User: How can a small binder cover a site that mixes oily side chains, polar helix residues, arginines and exposed backbone? The target is a nuclear transport factor 2 family protein from Cyanobacteriota.

Target sequence: MTTAQDVLATNQAFYQAFERLDIDALSLVWSKAPKVTCIHPGRSALRGWEQIRFSWDQIFRNTKQLEVAADVIATEVIGNVAYVVLVENLVQVVPERRMEVQTMVTNIFEYEDGNWFLVHRHTSPMMQAA

Starting minibinder: MEKIREKVEKKLREMGLEVFFFMGYEYEEDGEKRYSFFFFVFRDDRQIGLATVTASDDDDDDDLEMTIVFRV

This is the structural model for those sequences.
């Protein structure tokens, strides 16, 4: 199926894997085509699943408990391509301190063999009012 | 990466920034191992931004590249 609902289900699976710090679950969301790209805040694009997985695995291994919420702004499906624009809210709570960041995110998906897979993610920092 | 992260934290604090490590990953540039770190940035007990810092794996290399996005 090529509905916005199906795209959002894949997008949700990404954020579940992210919050659980689960690299295997994250891998299931990503396309393995050579064209895939991921842009972490403030960095050049990583290209190909091998580099992308390596970066996320390291992030997950050195990240403490994390709360992740995605506030979807837009979902558009155009044939076998879709994009989701959202605000990511990442929160870490340690004793006596709550730390948080918002990022503006575009996730682009491609429909392949009956499923939607993430092919591109771009993350940029956002300012948040106190 | 922990050794380099701690060195970077020390340098940032010497510059007058109060930072807390959030996330980081290793990458390769021109055959050299480098790190990208993300730090929460505080001032006067308030979070004022997020810093993205890149650093060499070489403990003796003081080269840092930093971008900070501030709340305004």
């Amino acid at each position: 199926m090529t509905t916005a609902q199906d795209v959002l289900a894949t997008n949700q699976a990404f954020y579940q894997a992210f919050e659980r710090l689960d690299i295997d679950a994250l891998s299931l969301v990503w396309s393995k085509a050579p064209k895939v790209t991921c842009i972490h805040p403030g960095r050049s694009a990583l290209r190909g699943w091998e580099q992308i997985r390596f970066s996320w695995d390291q992030i997950f291994r050195n990240t403490k408990q994390l709360e992740v919420a995605a506030d979807v702004i837009a979902t558009e499906v155009i044939g076998n391509v879709a994009y989701v624009v959202l605000v990511e809210n990442l929160v870490q709570v340690v004793p006596e301190r709550r730390m948080e960041v918002q990022t503006m995110v575009t996730n682009i998906f491609e429909y392949e063999d009956g499923n939607w897979f993430l092919v591109h993610r771009h993350t940029s920092p956002m300012m948040q009012a106190a | 990466m922990e050794k380099i992260r701690e060195k970077v934290e020390k340098k940032l604090r010497e510059m007058g920034l109060e930072v807390f490590f959030f996330m980081g990953y290793e990458y390769e540039e021109d055959g050299e191992k480098r790190y990208s770190f993300f730090f929460f940035v505080f001032r006067d007990d308030r979070q004022i931004g997020l810093a993205t810092v890149t650093a060499s794996d070489d403990d003796d290399d003081d080269d840092l590249e930093m971008t900070i996005v501030f709340r305004v």

Reply: It has to bury the nonpolar patches while finding partners for polar groups that lose their water. The starting design uses a four-stranded sheet, with the first strand making much of the contact. All structures and outcomes here are model predictions, untested by experiment.

User: Call the best design so far the baseline, and make each candidate from it. Binder V69, on the fourth strand, rests against target P125 and M127. What does V69Y do?

Reply: The candidate is more likely to bind, by the model, and becomes the baseline. Tyrosine keeps those contacts and reaches target A129, while binder F70 gains a backbone hydrogen bond to target Q128. The larger ring probably helps seat this strand along the target's tail.

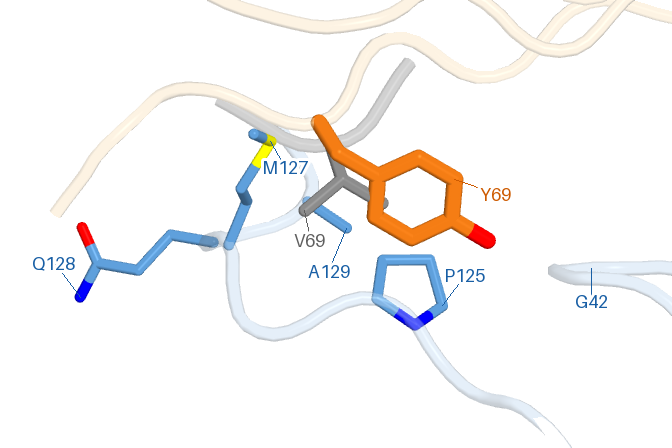
V69Y near target P125, M127 and A129, with the old side chain gray, the new one orange and target residues blue. Dashes in these pictures mark polar contacts in a single prediction; the text counts only contacts that most of the models share.

User: Binder I68 has a backbone hydrogen bond with target A130. How does I68V fare?

Reply: Predicted binding is about the same, so the baseline stays. Valine has no lasting target contact, which suggests that this hydrogen bond is dispensable.

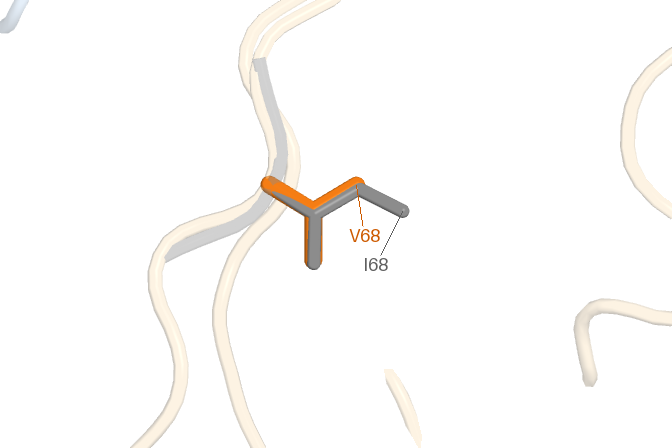
I68V, with no target residue close enough to draw.

User: What about G49V, on the third strand, where glycine makes no stable contact?

Reply: It is expected to hurt badly. Valine makes none either, and target V101 trades its contact with binder F22 for one with binder F40. The contacts don't really explain so large a loss, though added bulk might disturb the sheet.

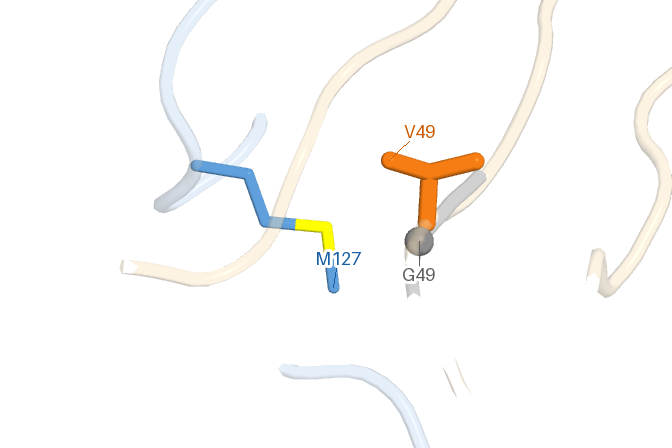
G49V, shown with target M127.

User: Binder F20, on the first strand, lies against target R97 and M99. And F20Y?

Reply: The model sees little difference, and it is not kept. Tyrosine preserves the packing and hydrogen-bonds to target R97, but an exposed bond may gain little over bonding to water.

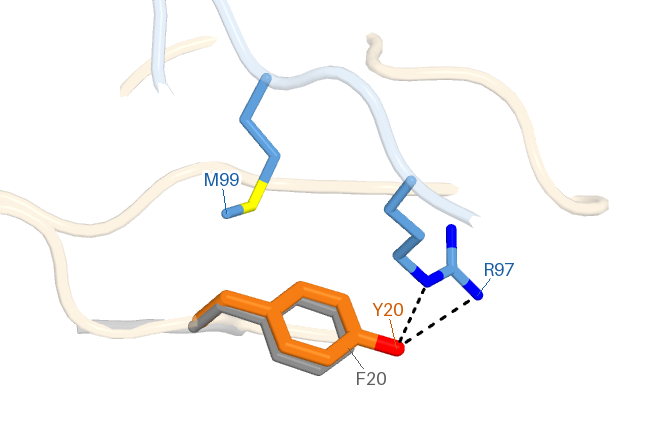
F20Y beside target R97 and M99.

User: On the second strand, binder F38 sits against target P41. What happens with F38Y?

Reply: This substitution is expected to help, and it joins Y69 in the baseline. The ring still meets the proline, and tyrosine adds a hydrogen bond to that residue's backbone. Satisfying a backbone group beside an existing nonpolar contact is the likely benefit.

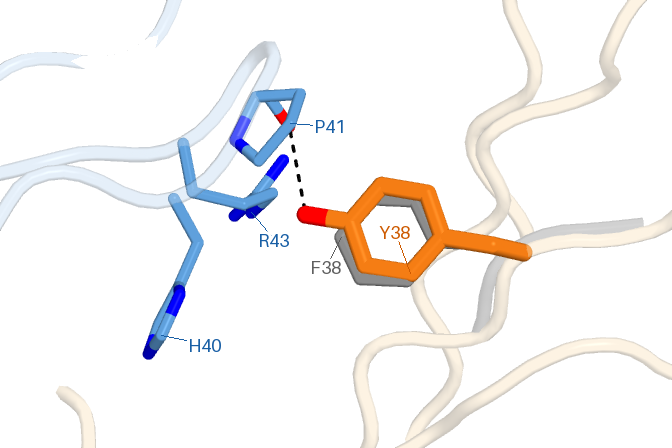
F38Y with target H40, P41 and R43.

User: Take Y38M/T67F/Y69N. Binder Y38 holds target P41, T67 grazes target A129, and Y69 covers target P125, M127 and A129.

Reply: By the model, this candidate is far less likely to bind. Methionine touches target P41 without the hydrogen bond, F67 finds no steady partner, and N69 retains only target P125. Losing both tyrosines is a plausible cause, but the three effects can't be separated.

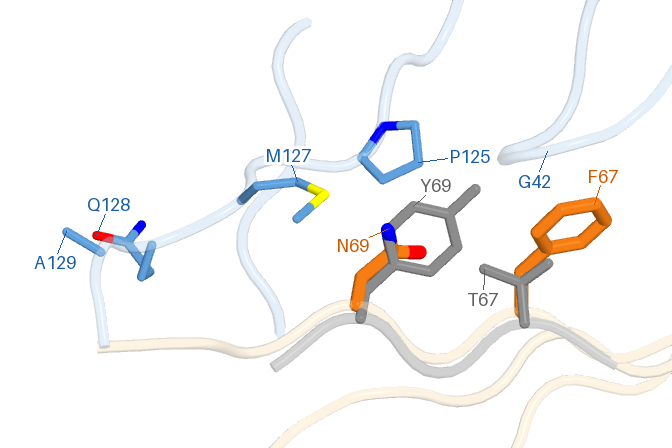
Y69N and T67F near target P125, M127 and A129.

User: Binder F20 still meets target R97 and M99. What does F20Y do now that Y38 is present?

Reply: Again the prediction hardly moves, and F20 stays. The same packing remains, this time without the hydrogen bond, and binder M1 picks up target Q58. The ring seems to matter more than its hydroxyl.

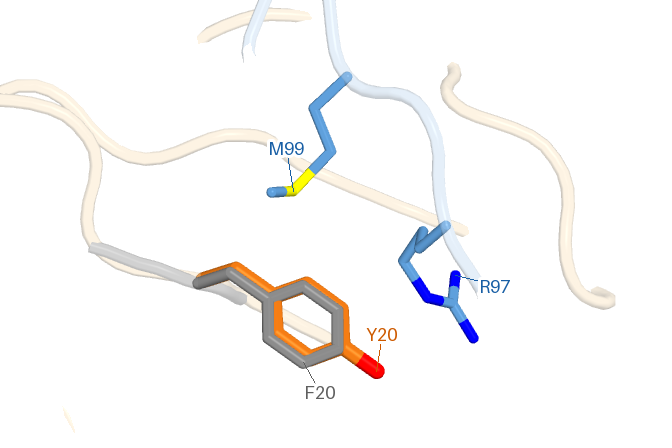
F20Y alongside target R97 and M99.

User: Consider F20L/E26D/F70L. Besides F20's contacts, binder E26 touches target F54 and bonds through its backbone to Q58, while binder F70 pairs with the backbone of target Q128 and leans on A130.

Reply: Together they are expected to hurt severely. L20 loses target R97, D26 touches target F54 and Q58 without the bond, and L70 only brushes target M127. Binder G24 also loses its backbone bond to target N62. Both edges of the sheet appear loosened, with no single substitution clearly responsible.

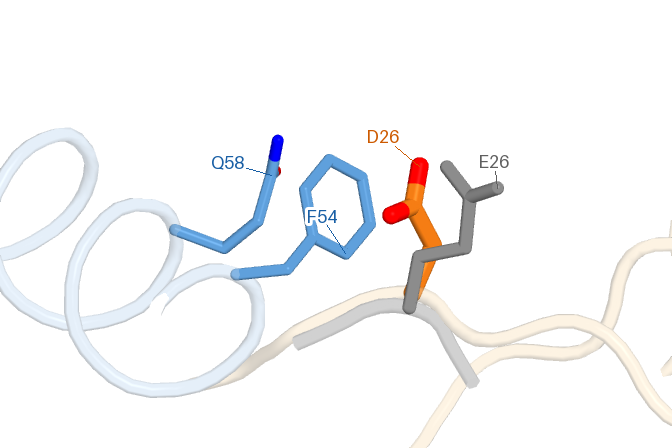
E26D next to target F54 and Q58.

User: And F70Y alone, at that contact with target Q128 and A130?

Reply: It is expected neither to help nor to hurt, so the baseline stands. Both interactions persist, and the hydroxyl finds no target partner.

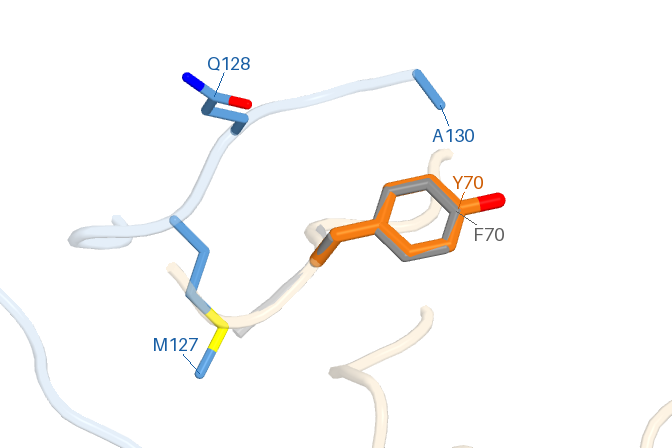
F70Y with target M127, Q128 and A130.

User: How about Y38H/I68L/R71N? Binder Y38 bonds to target P41, I68 to target A130, and R71 lies against target M127.

Reply: Binding becomes much less likely, by the model, and the binder docks differently. H38 bonds to target R43 instead of P41, L68 has no steady contact, and N71 still meets target M127. Losing the proline contact may contribute, but the altered pose obscures individual effects.

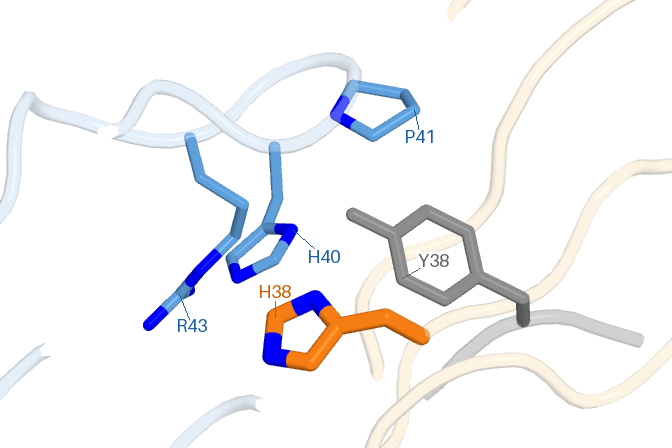
Y38H near target H40, P41 and R43.

User: In Y38F/Q47N/F70Y, the original residues bond to the target backbone at P41, E100 and Q128, respectively. What is predicted?

Reply: The combination is expected to hurt a great deal. N47 and Y70 keep their bonds, but F38 cannot, and binder G24 loses its bond to target N62. Undoing the favorable F38Y probably accounts for part of the loss, and the shorter side chain at 47 may add to it.

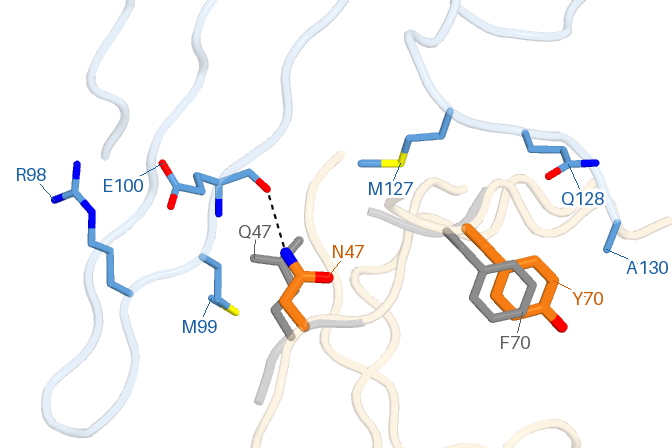
F70Y and Q47N with target E100, Q128 and A130 among the residues drawn.

User: Binder L50, on the third strand, makes only a light contact with target V101. What of L50R?

Reply: That candidate is far less likely to bind, by the model. No reliable docked arrangement emerges, so its contacts can't be read. A long, charged side chain may be hard to accommodate in these nonpolar surroundings.

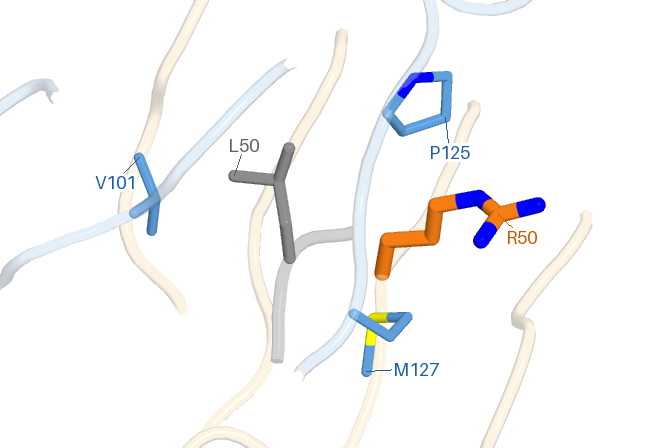
L50R with target V101, P125 and M127.

User: Back at binder I68, with its backbone bond to target A130, what does I68D do?

Reply: It is expected to hurt greatly. The pose changes, and aspartate has no lasting target contact. Valine lost the same bond harmlessly, so the likelier cause is aspartate's charge or its poor fit in a strand.

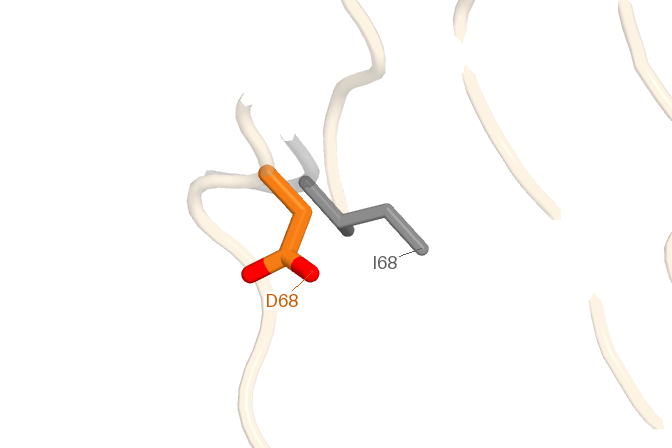
I68D, with the old binder laid onto the new pose and no target residue close enough to draw.

User: Try E26S/Y38W/T67W. Binder E26 meets target F54 and Q58, Y38 holds target P41, and T67 skims target A129.

Reply: By the model, this one is less likely to bind. S26 bonds to target Q58 but gives up F54. W38 keeps the bond to target P41 and also reaches H40 and I59, while W67 only grazes target R43. Binder F70 loses its packing against target A130. The extra reach may not repay the lost contacts, though no substitution is isolated.

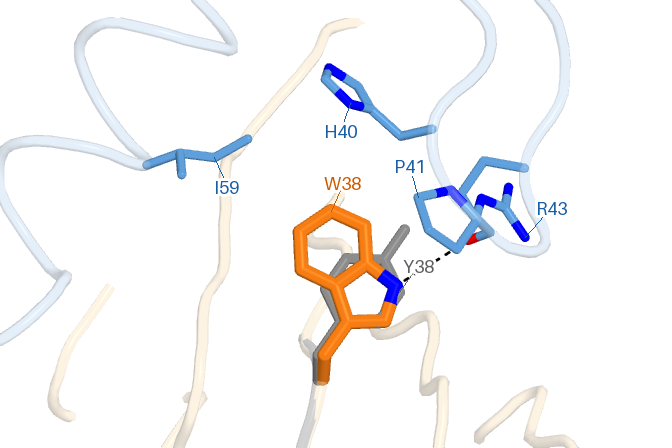
Y38W among target H40, P41, R43 and I59.

User: Binder F22, on the first strand, nestles among target L66, L90, Q92 and V101. What follows from F22Y?

Reply: A large drop in the likelihood of binding is predicted. The binder takes another pose, with Y22 touching target P41 and bonding to its backbone. The original, mostly nonpolar pocket probably has no room or partner for a hydroxyl.

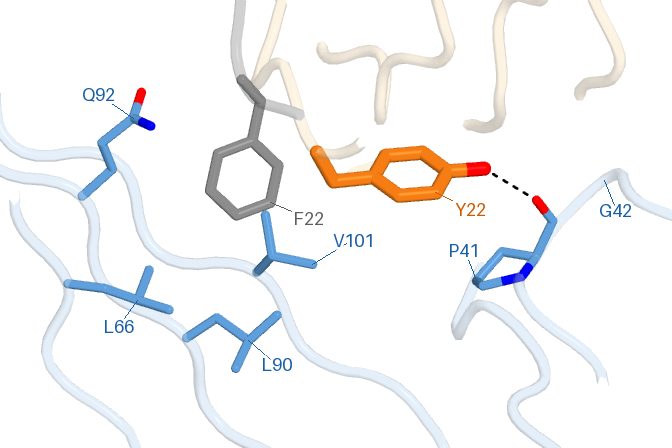
F22Y with target P41, L66, L90, Q92 and V101.

User: What about F20Y/M23T/F70Y? Binder F20 meets target R97 and M99, M23 lies against target F18, I59 and L66, and F70 meets target Q128 and A130.

Reply: This candidate is more likely to bind, by the model, and all three substitutions enter the baseline. T23 exchanges the nonpolar contacts for hydrogen bonds to target T63 and the backbone of I59, and touches N62. Y20 bonds to target R97 but leaves M99, and Y70 keeps the old contacts. Each tyrosine was neutral alone, which points toward threonine suiting the polar helix end, although M23T is never tried by itself.

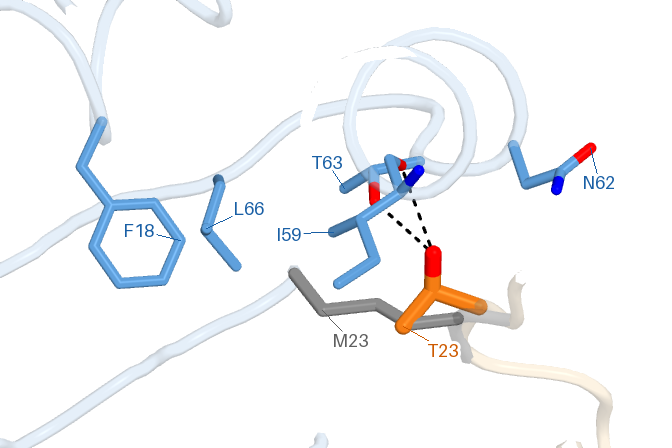
M23T with target F18, I59, N62, T63 and L66.

User: Binder M1, at the chain's start, lightly brushes target Q58 and N62. How does M1Y fare?

Reply: It is expected to hurt, so methionine stays. Tyrosine settles against target N62, while binder T23 loses its contact there. The ring may displace a more useful interaction.

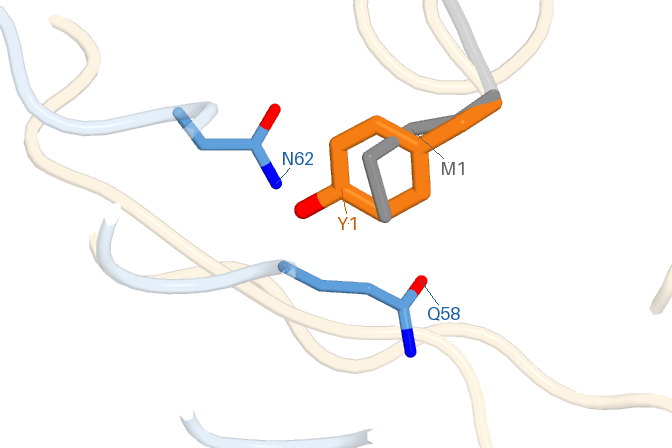
M1Y beside target Q58 and N62.

User: And Y20Q/Y25I/E26Y? Binder Y20 bonds to target R97, Y25 spans target H40, S55, Q58 and I59, and E26 meets target F54 and Q58.

Reply: The model makes binding far less likely. Q20 trades target R97 for M99, I25 loses target Q58, and Y26 keeps target F54 without the backbone bond to Q58. Binder F22, F40 and L50 all lose target V101, suggesting a disturbed central fit that can't be assigned to one substitution.

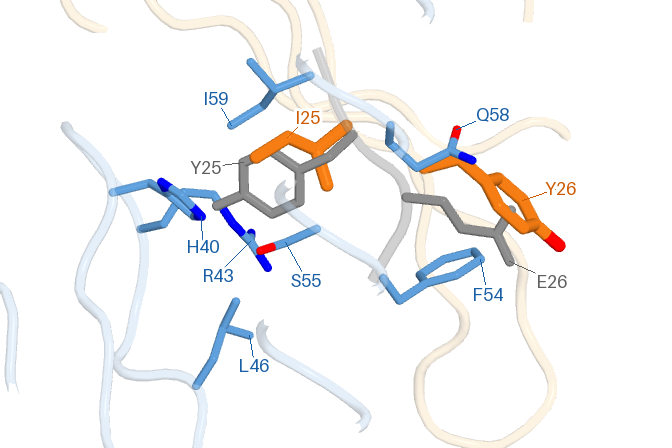
Y25I and E26Y near target H40, F54, S55, Q58 and I59.

User: Which design comes out best overall?

Reply: The one carrying F20Y/M23T/F38Y/V69Y/F70Y. By the model, it is far more likely to bind than the starting design, and its interface is confidently predicted.

Final sequence: MEKIREKVEKKLREMGLEVYFFTGYEYEEDGEKRYSFYFFVFRDDRQIGLATVTASDDDDDDDLEMTIYYRV

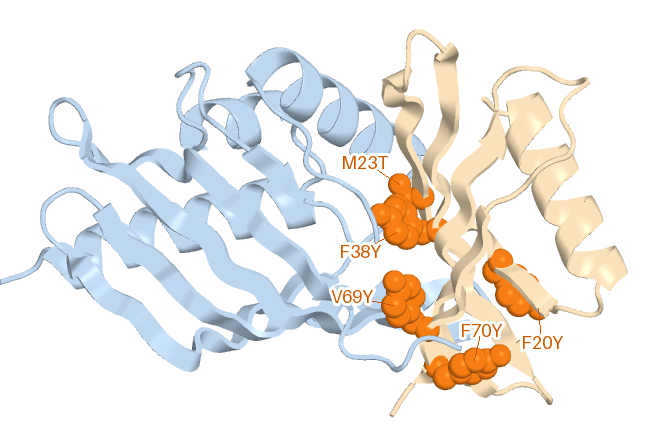
The final complex, with the target pale blue, the binder pale orange and side chains that differ from the start as orange spheres.

User: So what does this target want from a binder?

Reply: The predictions favor phenylalanine at binder position 22, in the pocket around target L66, L90 and V101. They favor tyrosine at 38, bonding to the backbone of target P41, and at 69, covering target P125, M127 and A129. Either ring serves at 20 and 70.

Along the target helix, the favored design has Y25, backbone hydrogen bonds from G24 and E26, and a small hydroxyl side chain at 23, though the evidence for these is less direct. At the rim, binder E18 and D45 form salt bridges with target R97, and binder R71 forms one with target E100.

The predictions argue against a hydroxyl at 22, valine in place of G49, arginine at 50, aspartate at 68 and tyrosine at 1. Polar groups look most useful where the target offers a partner and the surrounding packing survives.